Researcher: The target is the cytotoxic translational repressor of a bacterial toxin-antitoxin stability system.

Target sequence: MKRKVLLRNNKVKASVLKLPEDVRAAFYLLAKEIEITGPVRGNWPNYSKLGKKGVHHCHLKKGKPTYVAIWKEEKEDKERVVFFEYVGTHEGANYDLYK

Starting nanobody: QVQLQESGGGLVQAGGSLRLSCAASGFTFSFPFIGWYRQAPGKEREFVAAIVGETHYLYADSVKGRFTISRDNAKNTVYLQMNSLKPEDTAVYYCAADGISDGELEFYWGQGTQVTVSS

Here is the predicted structure of the unmutated complex.
Amino acid sequence: MKRKVLLRNNKVKASVLKLPEDVRAAFYLLAKEIEITGPVRGNWPNYSKLGKKGVHHCHLKKGKPTYVAIWKEEKEDKERVVFFEYVGTHEGANYDLYK
Amino acid sequence: QVQLQESGGGLVQAGGSLRLSCAASGFTFSFPFIGWYRQAPGKEREFVAAIVGETHYLYADSVKGRFTISRDNAKNTVYLQMNSLKPEDTAVYYCAADGISDGELEFYWGQGTQVTVSS
Repeated sequence: MKRKVLLRNNKVKASVLKLPEDVRAAFYLLAKEIEITGPVRGNWPNYSKLGKKGVHHCHLKKGKPTYVAIWKEEKEDKERVVFFEYVGTHEGANYDLYK
Repeated sequence: QVQLQESGGGLVQAGGSLRLSCAASGFTFSFPFIGWYRQAPGKEREFVAAIVGETHYLYADSVKGRFTISRDNAKNTVYLQMNSLKPEDTAVYYCAADGISDGELEFYWGQGTQVTVSS
């Protein structure tokens, strides 16, 4: 079942535009897979569900720095929508927001 | 309105070659991702190959060494050269492009082109 995939806000949009090209490539592949098959991406590195309901996480690239993505599935009326909440370095992510 | 139009599909014997084309029109910004997916009967659509930005080329493991993606910026067209075709390459091939517009991800798909590889 397809999902509508969005960026939460302009901060996330700016973060995607600032990614190194290889990390941005991984991000677009992830987003396309979520659109096609949904928000559970167990085939991605370090995939896990976070504490809040419907929140998911994976690594986009290991290294220095490590890049991660965080996304949340929400229901809007009869639709399921996935928002990217954070895309950037692991050290810049505030995981406490998703407990 | 962005439109993607695939061409070049057809019937070919195993071991043969085909070149697919994807022409983009109605362009409003650069696509940071453009590539190919395929869907065989009874299976989910799967990634085949993509160009990301200017320098990143991505291939599914099942097509590495046999398929080559390329682009012609002057013609706003992306190609998939498929060599050493196998019956398991039989599928509808879809051109796909992604970008960001007005704070949203934009997903564009072509209508697809059939590739059939006979044994």

Modeller: The structures and binding effects here are all model predictions, so experiments might show something different.

Researcher: Numbering sequentially along each chain, the first round changes the binder's proline 32 and phenylalanine 107 to tryptophan. How does that affect the favourability of binding?

Modeller: It is predicted to fall sharply. In the parent, Pro32 in CDR1 rests against target Tyr28, while Phe107 in CDR3 fits among target Val5, Ala31, Lys32 and Glu35. The variant has no reliable pose. The bigger rings may crowd these sites, but neither mutation can be blamed individually.

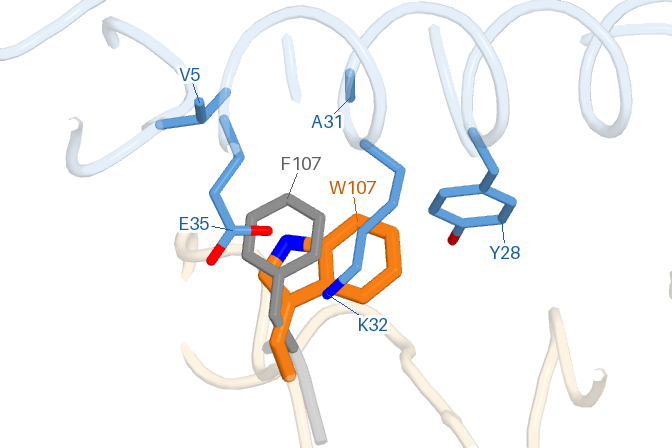
Phenylalanine 107 to tryptophan, with the old side chain gray, the new one orange, and target Val5, Ala31, Lys32 and Glu35 blue. Here and below, any dashes link polar atoms that lie close in one sampled model; only those that persist from model to model count as bonds in the text.

Researcher: After leucine 105 to lysine and tyrosine 108 to leucine, does binding go down?

Modeller: Yes, predicted binding drops. Leu105 in CDR3 occupies a hydrophobic patch of target Val5, Leu7, Phe27, Tyr28 and Phe84, whereas Tyr108 only grazes target Lys32. Burying a charge there could be costly, though the mutations come together and the new pose is uncertain.

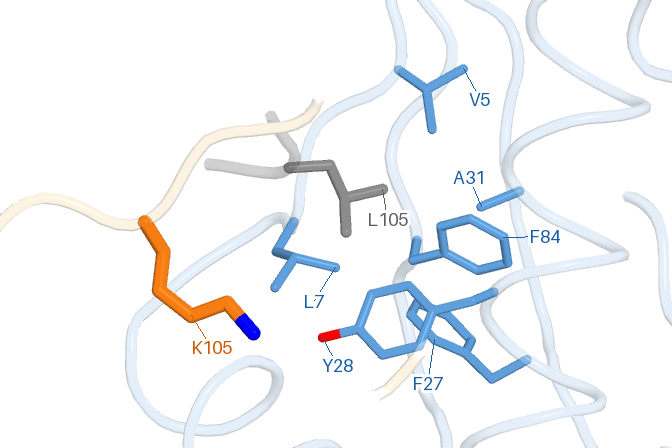
Leucine 105 to lysine, overlaid on the parent's pose beside target Val5, Leu7, Phe27 and Phe84.

Researcher: Does phenylalanine 107 to leucine give stronger binding than the parent's?

Modeller: No, modelled binding weakens greatly. Leucine's contacts are unresolved, but being hydrophobic seems insufficient. The broad, flat ring probably fills the space between target Val5, Ala31, Lys32 and Glu35 better.

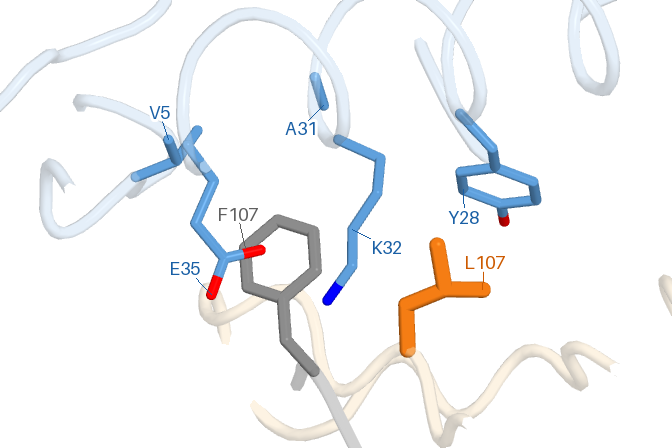
Phenylalanine 107 to leucine, near target Val5, Ala31, Lys32 and Glu35.

Researcher: What does proline 32 to tyrosine do to the favourability of binding?

Modeller: It goes down in the prediction. Proline touches target Tyr28 and restricts the CDR1 backbone. Tyrosine adds bulk and removes that restraint, and without a trustworthy pose either could be the cause.

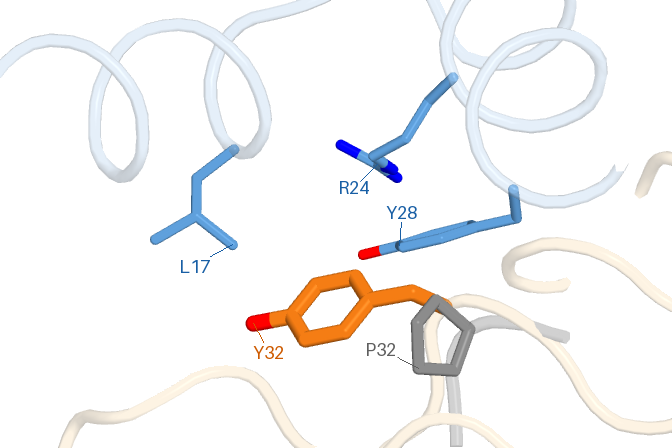
Proline 32 to tyrosine, near target Leu17, Arg24 and Tyr28.

Researcher: With valine 52 to asparagine and tyrosine 108 to glutamate, does binding fall?

Modeller: Yes, a steep fall is predicted. Val52 in CDR2 meets Ala25 on a target helix, a nonpolar pairing that an amide may suit poorly. Glutamate could in principle attract target Lys32, but the variant cannot be placed well enough to tell.

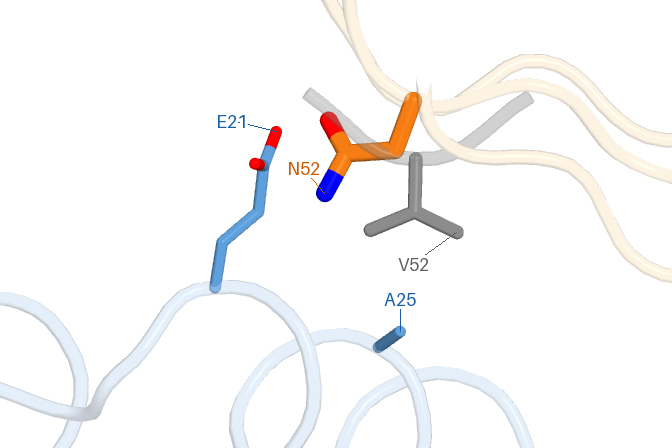
Valine 52 to asparagine, superimposed on the parent's pose near target Glu21 and Ala25.

Researcher: Does valine 52 to asparagine with glycine 103 to tyrosine strengthen binding?

Modeller: No, computed binding is far weaker. Gly103 in CDR3 only brushes target Leu7 and Lys13, and where tyrosine would sit is unclear. Its effect cannot be separated from replacing the valine against target Ala25.

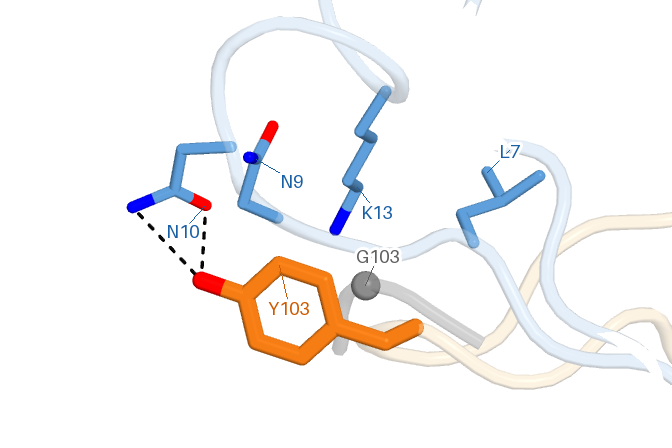
Glycine 103 to tyrosine, beside target Leu7, Asn9, Asn10 and Lys13.

Researcher: How does binding respond to glutamate 54 to tyrosine plus tyrosine 108 to glutamate?

Modeller: It is predicted to become less favourable. Glu54 in CDR2 has a backbone hydrogen bond with target Glu21, and Tyr108 hardly reaches the target. Those contacts don't explain the loss, and the new ones are uncertain.

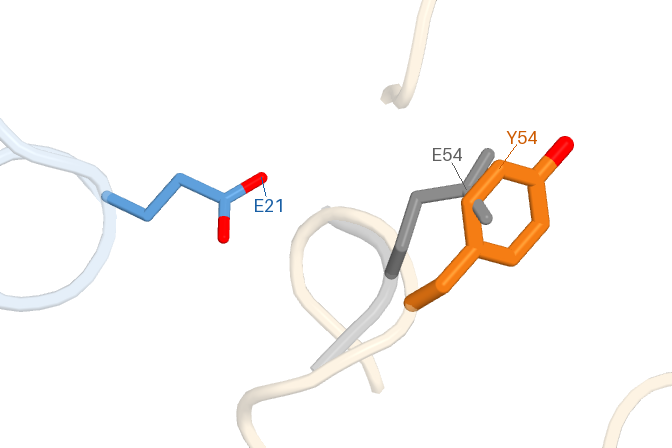
Glutamate 54 to tyrosine, beside target Glu21.

Researcher: Does binding go down with valine 52 to asparagine alone?

Modeller: Yes, predicted binding drops a long way. No dependable pose emerges, but the likely cost is stripping water from an amide opposite target Ala25, whose methyl group offers no hydrogen bond. This mutation could account for both earlier losses that included it.

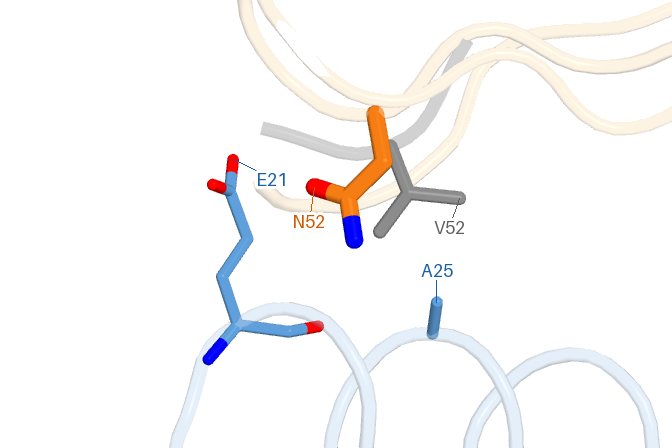
Valine 52 to asparagine, laid onto the parent's pose by target Glu21 and Ala25.

Researcher: Does aspartate 98 to leucine make binding stronger?

Modeller: No, it weakens in the model. Asp98 in CDR3 lies against target Tyr28 and forms a salt bridge with target Lys32. Leucine cannot keep that charge pair, which may matter in this parent, though its placement is unresolved.

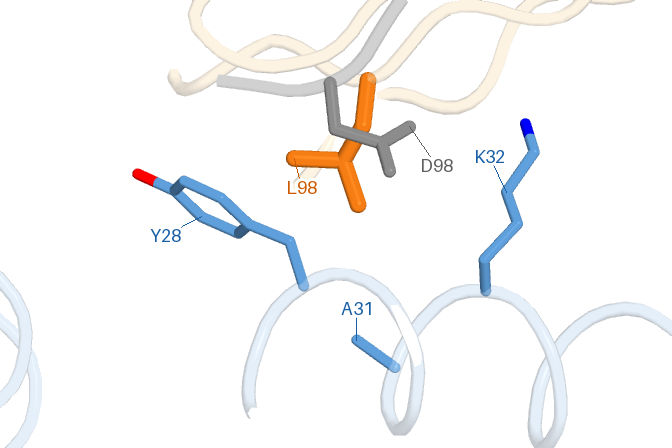
Aspartate 98 to leucine, near target Tyr28, Ala31 and Lys32.

Researcher: How do glycine 53 to arginine and aspartate 98 to serine affect binding?

Modeller: It is expected to be far less favourable. Gly53 in CDR2 skims target Glu21, and arginine may be hard to accommodate there, while serine gives up the salt bridge to target Lys32. The variant has no clear pose, and either mutation could be responsible.

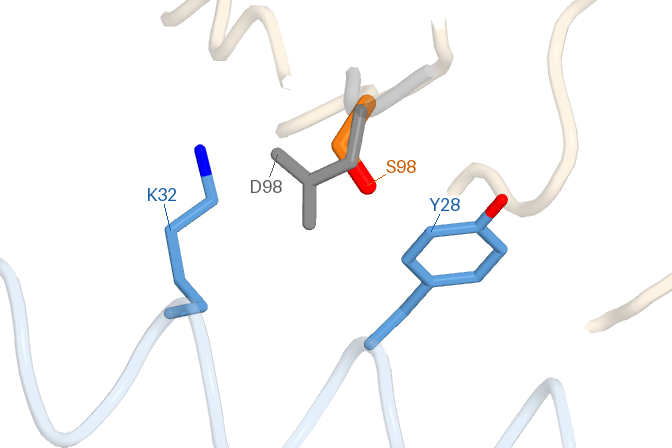
Aspartate 98 to serine, beside target Tyr28 and Lys32.

Researcher: After histidine 56 to arginine, does binding decline?

Modeller: Yes, the predicted decline is large. His56 in CDR2 sits against target Glu21 and Asp22, so a positive charge looks attractive, yet no convincing pose results. Perhaps a ring fits this surface better than a long, flexible cation.

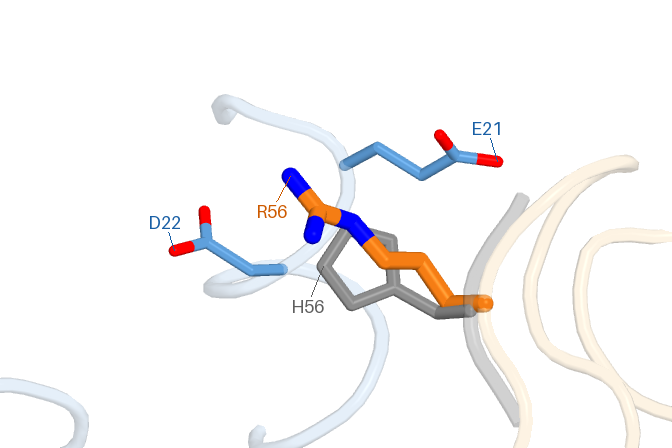
Histidine 56 to arginine, overlaid on the parent's pose near target Glu21 and Asp22.

Researcher: Do histidine 56 to lysine and alanine 96 to glutamine bring stronger binding?

Modeller: No, modelled binding is much weaker. Lysine echoes arginine beside target Glu21 and Asp22, but glutamine also enlarges a CDR3 residue that scarcely meets target Lys32. The new contacts are unknown, and the two effects are entangled.

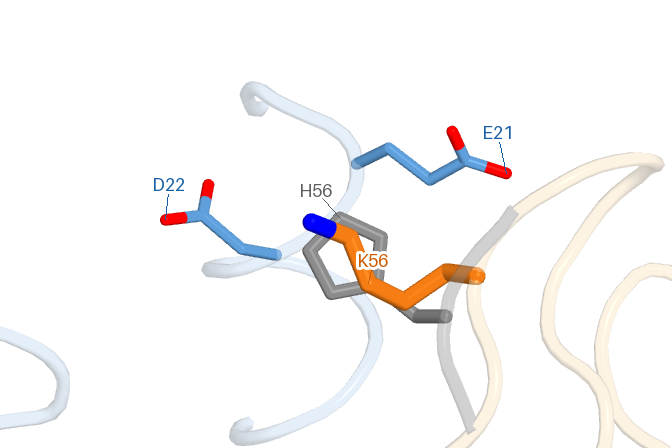
Histidine 56 to lysine, beside target Glu21 and Asp22.

Researcher: What happens to binding with phenylalanine 33 to threonine and aspartate 98 to glutamate?

Modeller: Its computed favourability goes down. Phe33 in CDR1 covers target Tyr28 and Leu29, and threonine would offer less surface. Glutamate keeps the charge facing target Lys32 but lengthens its reach. Both explanations are tentative, as is the pose.

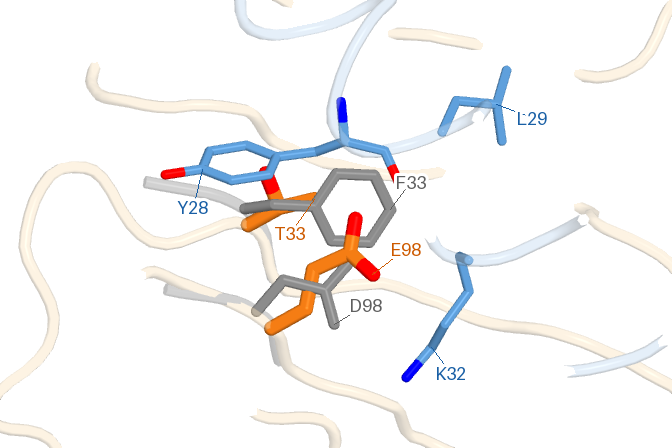
Phenylalanine 33 to threonine and aspartate 98 to glutamate, near target Tyr28, Leu29 and Lys32.

Researcher: After glycine 103 to leucine, does binding go down?

Modeller: No, predicted binding rises greatly, and this becomes the parent. Where glycine had only glancing contact, Leu103 lies against target Asn9, Asn10 and Lys13 and forms a backbone-to-backbone hydrogen bond with target Leu7.

Its neighbours gain too. Leu105 pairs its backbone with that of target Val5, Asp102 makes a backbone hydrogen bond with target Lys13, and Glu104 reaches target Lys4, although Ile100 loses target Val16. Leucine is less flexible than glycine, so it may settle CDR3 along the target's strand as well as adding surface.

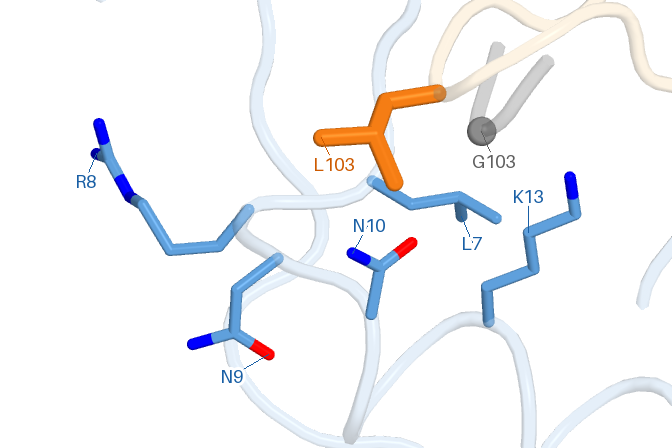
Glycine 103 to leucine, beside target Leu7, Asn9, Asn10 and Lys13.

Researcher: Do phenylalanine 31 to proline and aspartate 102 to glycine strengthen binding over this parent?

Modeller: No, predicted binding is about the same, so neither is kept. Position 31 in CDR1 has no steady target contact either way. Gly102 retains the hydrogen bond with target Lys13, consistent with a backbone interaction that needs no side chain.

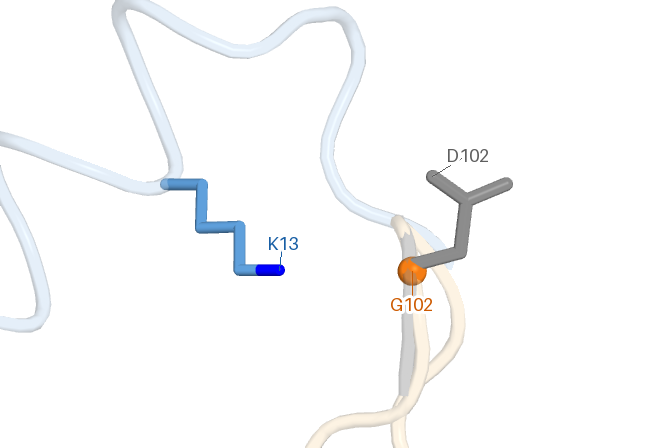
Aspartate 102 to glycine, beside target Lys13.

Researcher: How is binding affected by isoleucine 100 to glutamine and phenylalanine 107 to threonine?

Modeller: It becomes less favourable in the model. Ile100 in CDR3 rests on target Leu7 and Lys13, which glutamine merely grazes. Thr107 hydrogen-bonds to target Lys32 and Glu35 but loses the ring's packing.

Elsewhere, Phe33 reaches target Lys32 and Asp102 gains a salt bridge with target Lys13, while Leu105 loses target Tyr28. The added polar contacts apparently don't repay the lost nonpolar surface, though neither mutation is isolated.

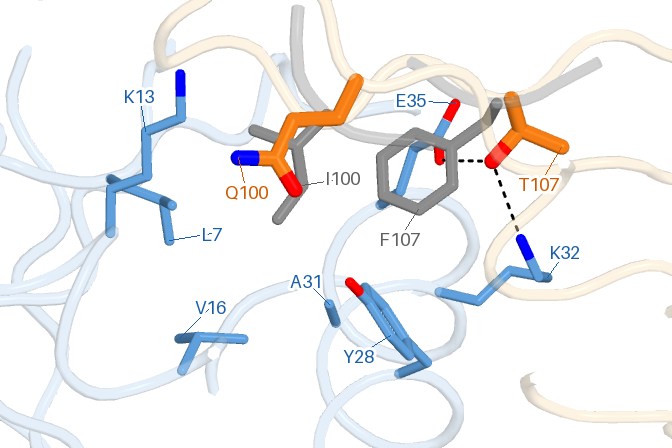
Isoleucine 100 to glutamine and phenylalanine 107 to threonine, near target Leu7, Lys13, Lys32 and Glu35.

Researcher: Does binding drop with aspartate 98 to leucine in the current parent?

Modeller: No, it is predicted to stay roughly level, and the parent is retained. Leu98 keeps contact with target Tyr28 without the salt bridge. Val52 gains that tyrosine, Leu105 loses it, and Ile100 loses target Leu7 and Lys13. This mutation hurt earlier, so the contacts that came with Leu103 may make the salt bridge dispensable.

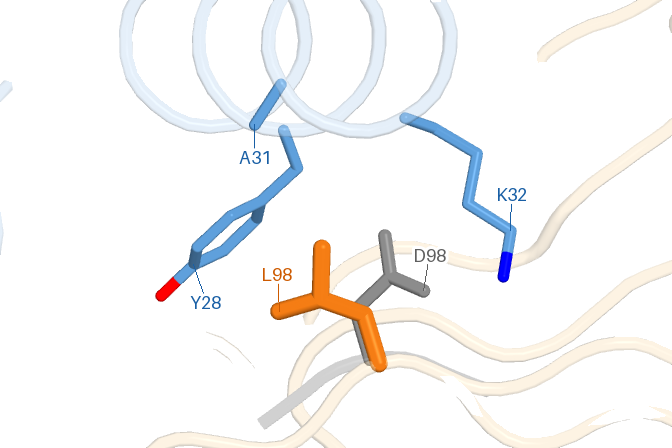
Aspartate 98 to leucine, beside target Tyr28, Ala31 and Lys32.

Researcher: Does leucine 105 to glutamine give stronger binding?

Modeller: No, computed binding weakens severely. In this parent, Leu105 pairs with the backbone of target Val5 and nestles against target Val5, Phe27 and Tyr28. Glutamine leaves no credible pose. Like the earlier lysine variant, it suggests that this patch disfavours polar side chains, and here there is no second mutation.

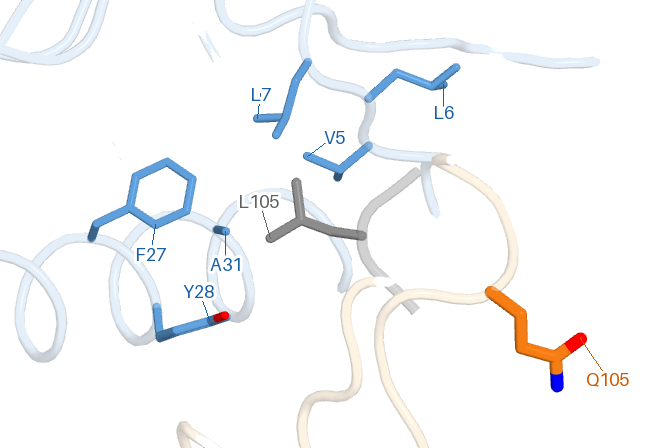
Leucine 105 to glutamine, superimposed on the parent's pose near target Val5, Phe27 and Tyr28.

Researcher: How do histidine 56 to tyrosine and leucine 105 to isoleucine affect the favourability of binding?

Modeller: It is predicted to go up, and both are kept. Tyr56 holds on to target Glu21 and Asp22 and also reaches target Ala25. Ile105 keeps the backbone bond and the packing with target Val5 and Phe27, exchanging target Tyr28 for Leu7 and Phe84. A longer ring and a differently branched hydrophobe may each fit better, but the credit belongs to the pair.

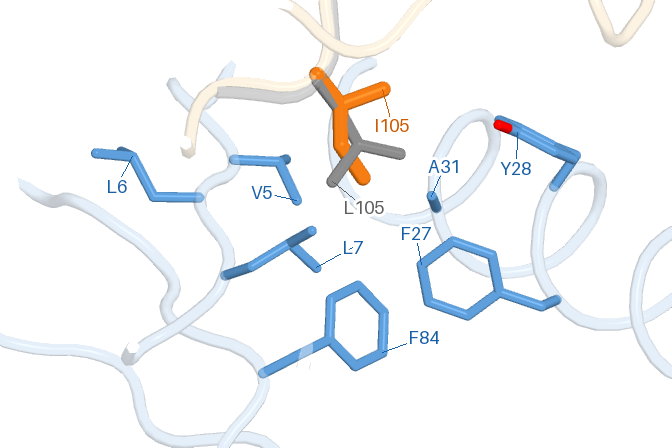
Leucine 105 to isoleucine, among target Val5, Leu7, Phe27, Tyr28 and Phe84.

Researcher: Which design is best overall?

Modeller: The one combining histidine 56 to tyrosine, glycine 103 to leucine and leucine 105 to isoleucine. Its predicted binding is far better than the starting nanobody's, with moderate confidence in the interface.

Final sequence: QVQLQESGGGLVQAGGSLRLSCAASGFTFSFPFIGWYRQAPGKEREFVAAIVGETYYLYADSVKGRFTISRDNAKNTVYLQMNSLKPEDTAVYYCAADGISDLEIEFYWGQGTQVTVSS

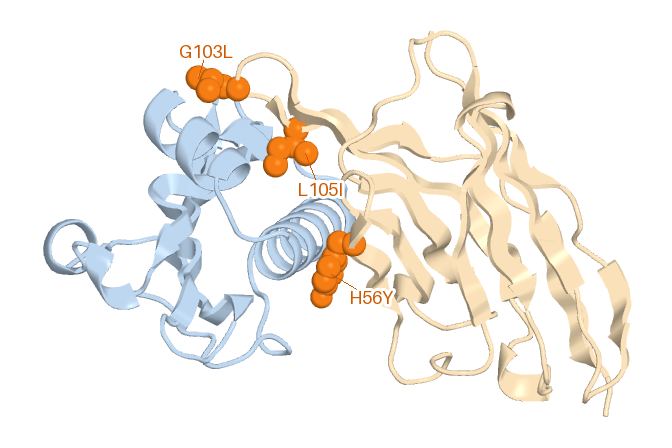
The final complex, with the target pale blue, the binder pale orange and the side chains that differ from the start as orange spheres.

Researcher: What does this target want from a binder?

Modeller: The predictions favour a CDR3 that pairs its backbone with target Val5 and Leu7, with leucine at binder position 103 and a branched hydrophobe at 105. Against the target's helical face, they favour phenylalanine at binder position 107, nonpolar valine at 52, proline at 32 and a ring such as tyrosine at 56.

Binder Phe33 and Ile100 add nonpolar contact, as do framework Tyr37, Phe47, Leu58 and Trp109, though none is tested alone. With Leu103 present, the side chains at 31 and 102 and the charge at 98 appear less important.

The predictions argue against polar side chains at 52 and 105, a smaller one at 107, tyrosine at 32, and a long positive side chain at 56, even with acidic target residues beside it.